Researcher: How does the starting design sit on its target, a bacterial plasmid pRiA4b ORF-3 family protein? The binder is a nanobody, numbered sequentially rather than by an antibody scheme.

Target: MSLRDVEPEVWRRIVVRSEMPLRKLSLALERAMGWEGYHLHLFDVAGVLFGEPDEDADYMIHENAAAVKHLLPRVGASLRWDYDFGDGWEHDVVVEAIESAVDGKRYPVCLDGARACPPEDCGGTSGYERLLAALADPNDPEHERLVEWAPDGFDPQVFDLVAANRRLRAR

Starting nanobody: EVQLVESGGGLVQAGGSLRLSCVASGITFSTLFLAWYRQPPGNERDWVATIFDGDPYYADSVKGRFTVSRDNAKNTLYLQMNSLEPEDTATYYCWDYTAYIWGQGTLVTVSS

Predicted structure:
């Protein structure tokens, strides 16, 4: 999974069971990425939308009707996962491998990744760009304010694999 | 060799009807996830209609005018297109999400 339109690239490599319901996949993607789950999401599969349709969204297939194997059936299959319709975070999800489950191993699991998740409500890709610029320059007029605003210990260069897997294990 | 073959396209006047067929060869169509897409001249492919787990879904632009269906015995996906408009002019493709393949397409031209 890779966060779209963000440089340097923010990404995660996760393993999920093919039988995983799509609702659970969304939760796994949030937790692997580091999103806090405050916002709505959808899956875009070549223009076919899956999610939790409201009363005005009858064009969307209810995500409870689908599992990973239905949308991502082979190596190279992909979808877009959108988080927070206000900030507009788009993620590319691509199947790299399909393998037999390992006995005794728990899924989902994160194997690797790069960089921190953008802070919630930072204003999408544009707001995140400005945040990074301000944090990198102690002389920026916004530096002190944005350092205080950012989550405690936020470091955009760091991916914490142990924390990602702790979030994936949480109920 | 695995192929999807669309047919039933042609020239039709606005307000007319066409029925498209997509026949799979070398595989059996997925029971779960089948779709129609269309590519208007000079544009990208757009989603038209889907059968997912036996239920039909439609893009807003075709809702109420198009009907997607399947015949499992004939290994065939159908698109019934009624009340055709010039904006429906496109090459129509079928897609099987399990086989992850496109057909060759069938051209539909709607004249004013």

Modeller: Binder Phe33 and Phe52 cover a hydrophobic patch: Val48 and Phe50 on the target's strands, Ile61 in a loop, and helical Ala65 and Leu71. CDR3 reaches target Val45, Pro73 and Arg74, while framework Tyr37 and Trp47 meet target Ala46 and Gly47. All structures here are predicted, and each outcome comes from comparing computed interfaces, with nothing measured.

Researcher: What happens with Y57F and Y58T in CDR2? Tyr57 rests on target Ile61, and Tyr58 grazes target Tyr59.

Modeller: The pair is disfavored by the calculation. Phe57 keeps Ile61, Thr58 only brushes the target, and binder Asp60 and Lys63 add packing. These contacts don't explain the decline.

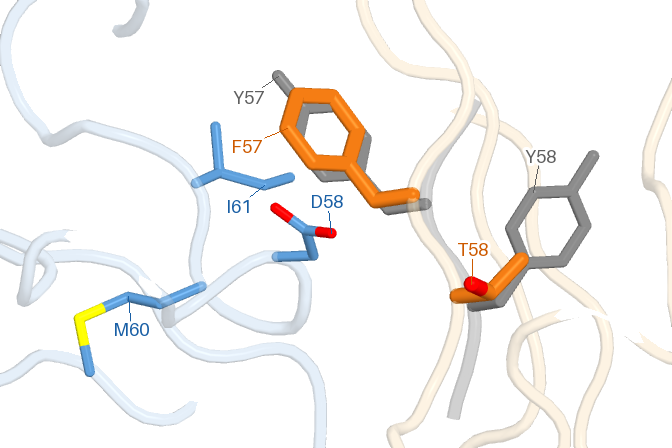
Y57F and Y58T near target Asp58, Met60 and Ile61, with old side chains gray, new ones orange and target residues blue. These views use one predicted model apiece and draw its polar contacts as dashes; the description keeps to bonds found in a majority of the models.

Researcher: And Y97F in CDR3? Tyr97 touches target Val45 and hydrogen-bonds to its backbone.

Modeller: Predicted affinity increases, making this the baseline. Phe97 loses the bond but stays against Val45, and binder Tyr57 gains target Met60. Burying a hydroxyl here may cost more than its bond repays.

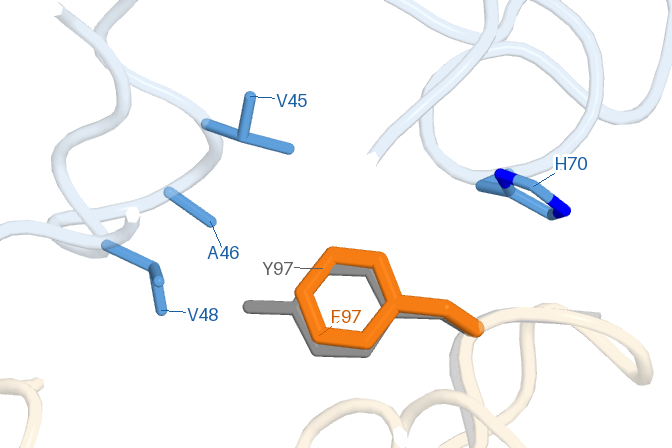
Y97F beside target Val45, Ala46, Val48 and His70.

Researcher: How about F52W with Y100P? Phe52 contacts target Phe50, Ile61, Ala65 and Ala66. Tyr100, in CDR3, lies along target Pro73, Arg74 and Ala77 and bonds to the Ser78 backbone.

Modeller: The calculation strongly disfavors this candidate. Trp52 extends to target His70 and Leu71, but binder Phe33 loses target Val48 and Phe50, and Pro100 gives up Ala77 and Ser78. The larger ring may crowd its neighbor, or proline may strain the loop.

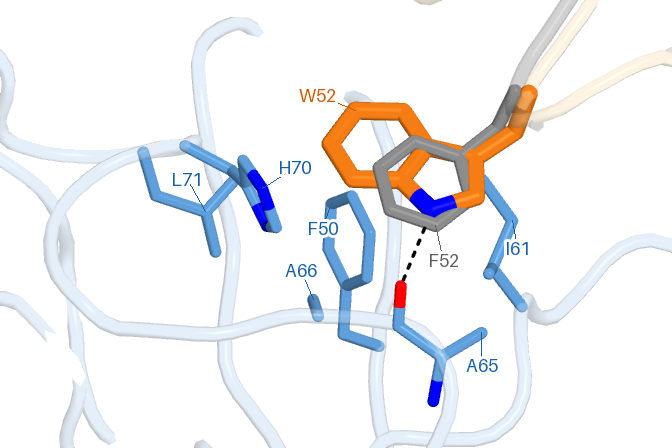
F52W among target Phe50, Ile61, Ala65, His70 and Leu71.

Researcher: What about F33H and F52Y? Both rings sit on the hydrophobic patch, with Phe33 of CDR1 against target Val48, Phe50 and Leu71.

Modeller: Predicted affinity decreases. Tyr52 keeps the same partners, whereas His33 loses all three and merely skims target His70. Histidine is probably too polar there, though the added hydroxyl at 52 could also matter.

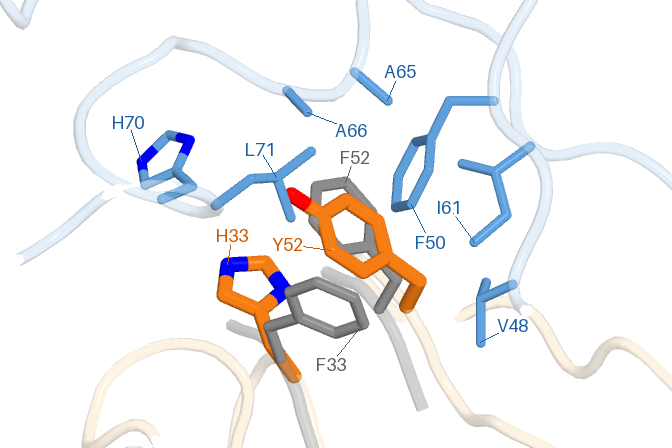
F33H and F52Y with target Val48, Phe50, Ile61 and Leu71.

Researcher: Suppose T50I comes with F97Y. Thr50 in CDR2 hardly reaches target Val48 and Ile61, and Phe97 leans on target Val45.

Modeller: That is disfavored by the calculation. Ile50 now presses against both residues, but Tyr97 returns without its hydrogen bond, and binder Tyr57 loses target Met60. Tyrosine has already fared worse at 97, so the reversal may be enough to explain this.

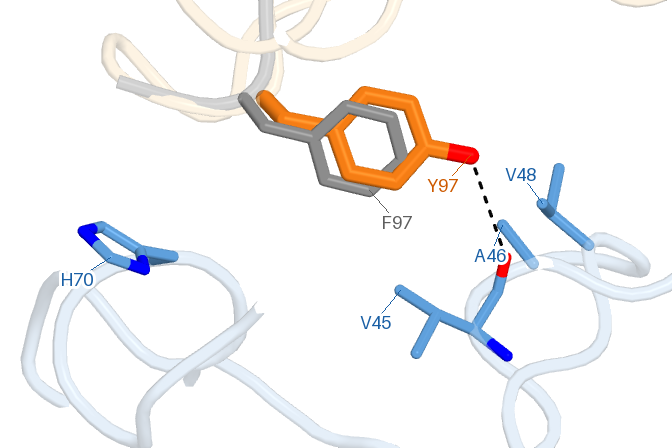
F97Y next to target Val45, Ala46 and Val48.

Researcher: And F52T with A99I? Phe52 spans target Phe50, Ile61, Ala65 and Ala66, while Ala99 in CDR3 bonds through its backbone to target Arg74.

Modeller: Here predicted affinity falls. Thr52 retains only Ile61, and binder Phe33 trades target Val48 for Ile61 and Ala66. Ile99 adds nothing to the backbone bond. Threonine seems too small to cover the patch.

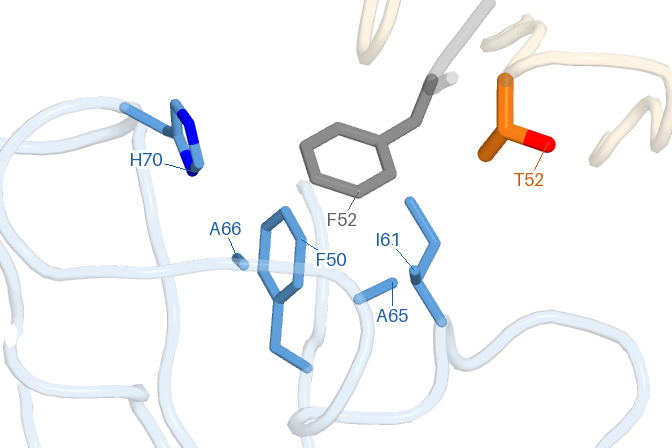
F52T facing target Phe50, Ile61, Ala65 and Ala66.

Researcher: What do Y58R and Y100N do? Tyr58 has little contact with target Tyr59, and Tyr100 runs from target Pro73 to Ser78.

Modeller: The calculation favors them, and both enter the baseline. Arg58 pairs backbone to backbone with target Asp58, and binder Lys63 swaps its salt bridge there for a bond to the target Asp56 backbone. Asn100 touches only Arg74, while binder Trp95 and Phe97 gain target Ala46 and Leu71, respectively. A positive charge plausibly suits the acidic loop, but neither edit is isolated.

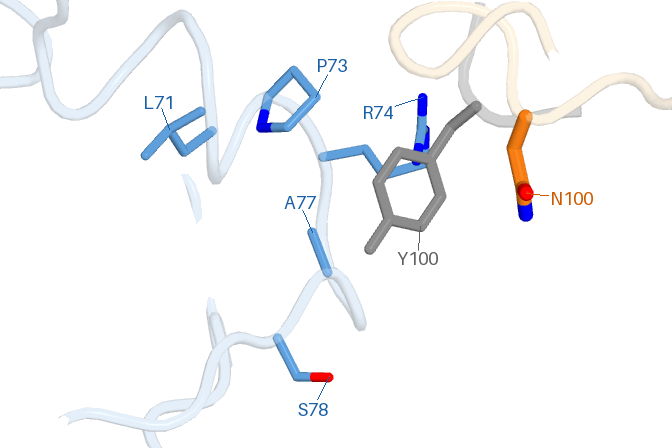
Y100N near target Pro73, Arg74, Ala77 and Ser78.

Researcher: How does T98L fare? Thr98 in CDR3 makes a backbone hydrogen bond to target Arg74.

Modeller: It lowers predicted affinity, although Leu98 keeps that bond and adds contact with target Pro73. The contacts offer no clear reason.

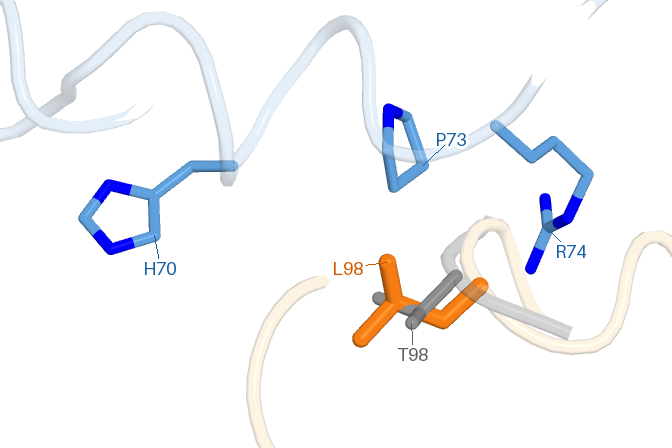
T98L with target His70, Pro73 and Arg74.

Researcher: And N100K, where Asn100 lies against target Arg74?

Modeller: Predicted affinity decreases sharply, and no reliable binding arrangement emerges. Repulsion between lysine and Arg74 is a plausible cause.

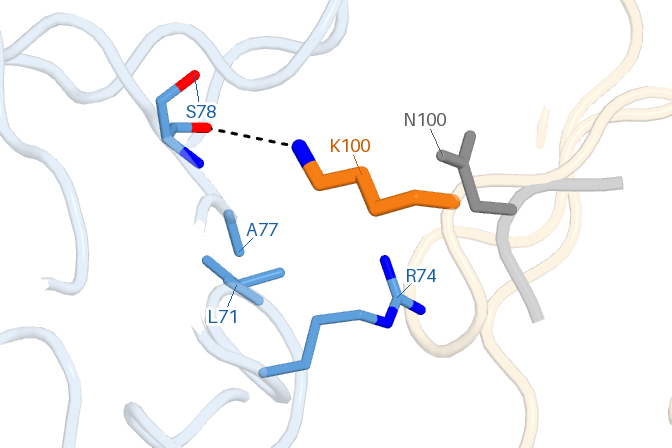
N100K near target Arg74, Ala77 and Ser78.

Researcher: What about R58H with T98Y? Their backbones currently bond to target Asp58 and Arg74, respectively.

Modeller: This candidate is disfavored by the calculation. Tyr98 adds packing on target His70 and Pro73 and a bond to the His70 backbone. However, His58 loses the Asp58 pairing, and binder Phe97 loses its backbone bond to Arg74. Those losses may outweigh the gains.

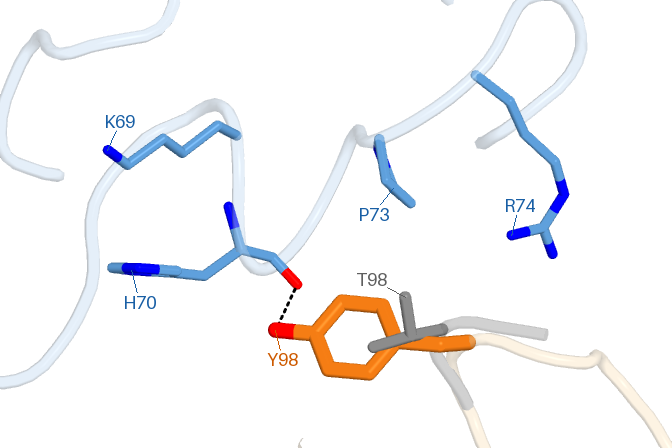
T98Y beside target Lys69, His70, Pro73 and Arg74.

Researcher: Take F97S and N100D. Phe97 now covers target Val45, Leu71 and Pro73, and Asn100 touches target Arg74.

Modeller: There is a large drop in predicted affinity. Asp100 forms a salt bridge with Arg74, but Ser97 keeps only the backbone bond to it. An exposed charge pair probably cannot replace the ring's hydrophobic contacts.

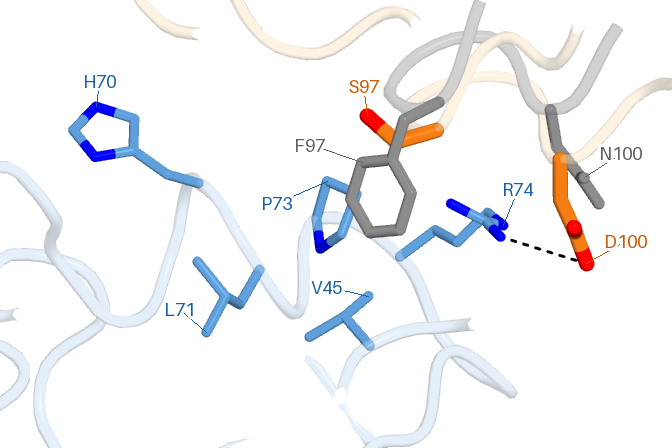
F97S and N100D with target Val45, Leu71, Pro73 and Arg74.

Researcher: And W95F with T98Q, both in CDR3? Trp95 rests on target Ala46, and Thr98 has its backbone bond to target Arg74.

Modeller: Predicted affinity increases, so both edits are carried forward. Phe95 has no lasting target contact, while Gln98 keeps Arg74 and bonds to the target His70 backbone. That bond may help, but Tyr98 made one in a disfavored candidate, and the smaller ring at 95 could also contribute.

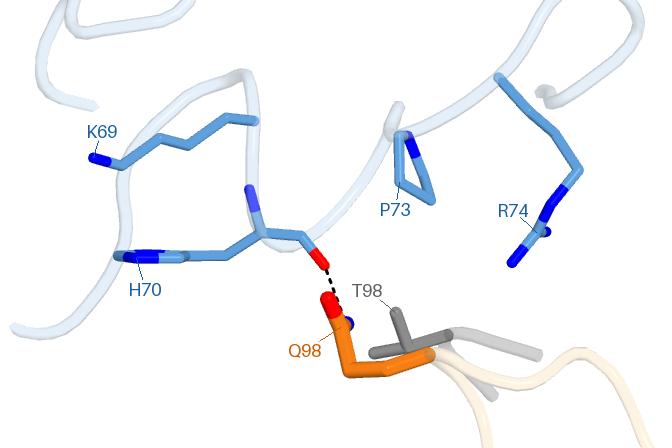
T98Q near target Lys69, His70, Pro73 and Arg74.

Researcher: What does Y57M do? Tyr57 now lies across target Asp58, Met60 and Ile61.

Modeller: It is heavily disfavored by the calculation, which cannot place the binder with confidence. A flexible methionine likely lacks the flat surface that the ring offers this loop.

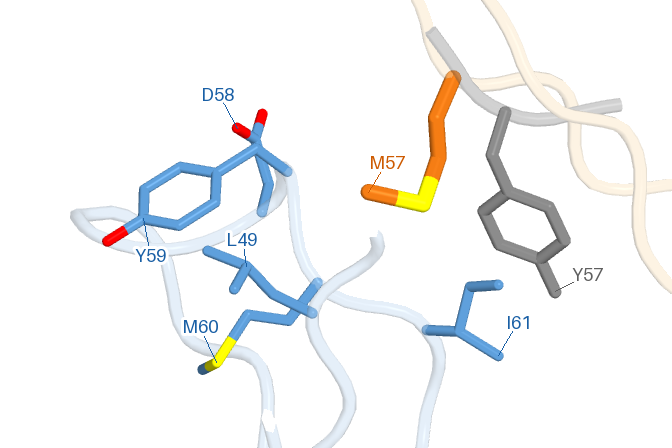
Y57M by target Asp58, Met60 and Ile61.

Researcher: How about F52Q with Y57F? Phe52 sits on the hydrophobic patch and Tyr57 on that loop, and both touch target Ile61.

Modeller: Predicted affinity falls steeply, with no dependable pose. Polar glutamine on the patch is the likelier problem, since an earlier candidate with Phe57 kept its pose, but the effects aren't separated.

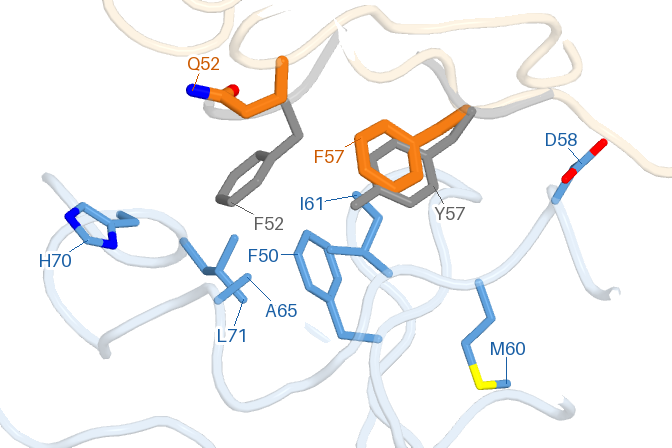
F52Q and Y57F laid onto the earlier design's pose, with target Phe50, Met60, Ile61 and Ala65.

Researcher: And F97N with Q98L? Phe97 contacts target Val45, Leu71 and Pro73, Gln98 bonds to target His70, and both backbones hold target Arg74.

Modeller: The calculation disfavors this by a wide margin. Asn97 keeps only its backbone bond, and Leu98 exchanges both of its bonds for contact with Pro73. As with serine, a small polar residue at 97 appears to leave the hydrophobic site unfilled.

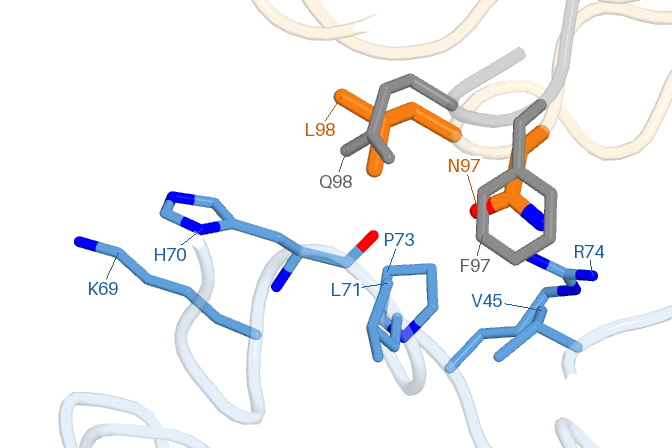
F97N and Q98L among target Val45, His70, Leu71, Pro73 and Arg74.

Researcher: What happens with L32Y and R58Y? Leu32 in CDR1 touches target His70. Arg58 now pairs with the backbones of target Asp58 and Tyr59 and forms a salt bridge with Asp58.

Modeller: Predicted affinity decreases. Tyr32 keeps His70, but Tyr58 loses all those bonds, and binder Phe33 loses target Leu71. A weaker hold on the acidic loop is a likely contributor.

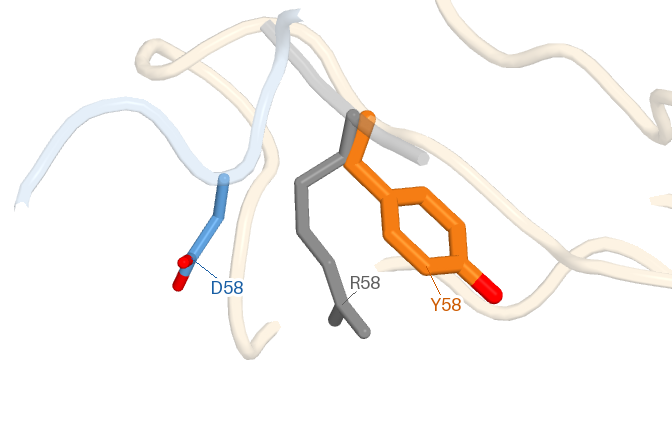
R58Y beside target Asp58.

Researcher: And T50H with Y57M? Thr50 grazes target Val48, and Tyr57 covers target Asp58, Met60 and Ile61.

Modeller: The pair is strongly disfavored by the calculation. The binder takes a different pose, with His50 and Met57 just brushing target Leu111 and Glu99. Met57 alone already unsettles the pose, so histidine's part is unclear.

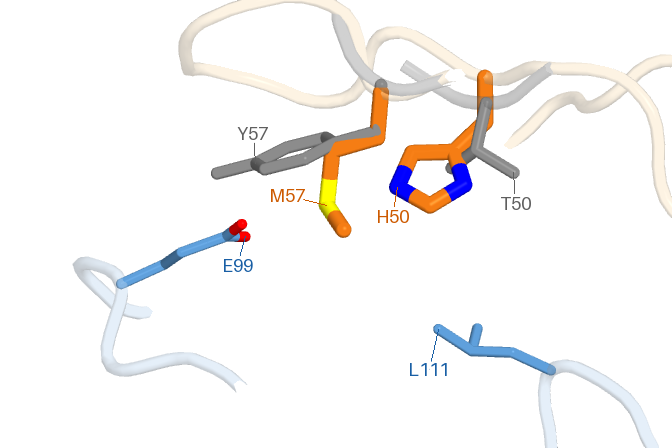
T50H and Y57M near target Glu99 and Leu111, with the old binder laid onto the new pose.

Researcher: Which design comes out best?

Modeller: The one carrying Y58R, W95F, Y97F, T98Q and Y100N. Its predicted affinity is far above the start's, and its modelled interface is confident.

Final nanobody: EVQLVESGGGLVQAGGSLRLSCVASGITFSTLFLAWYRQPPGNERDWVATIFDGDPYRADSVKGRFTVSRDNAKNTLYLQMNSLEPEDTATYYCFDFQANIWGQGTLVTVSS

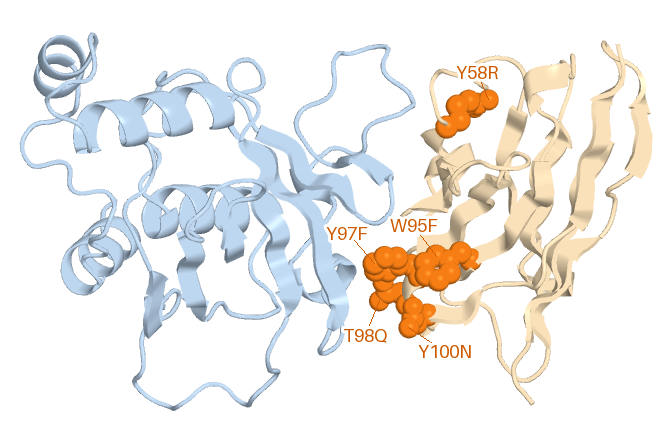
The final complex, with the target pale blue, the binder pale orange and side chains that differ from the start as orange spheres.

Researcher: So what does this target want from a binder?

Modeller: The predictions favor phenylalanines at binder positions 33, 52 and 97, covering the hydrophobic surface around target Val45, Val48, Phe50, Ile61 and Leu71. They favor Tyr57 lying across the target's acidic loop, with Arg58 bonding to target Asp58. In CDR3, the best design has polar Gln98 reaching the target His70 backbone, neutral Asn100 beside target Arg74, and backbone bonds to that arginine. The evidence for arginine, glutamine and asparagine comes largely from paired edits.

The predictions argue against small or polar replacements for the three phenylalanines, methionine at 57, leucine at 98 and lysine at 100. Added contacts alone are a poor guide, especially when they come at the expense of the aromatic packing or the backbone bonds.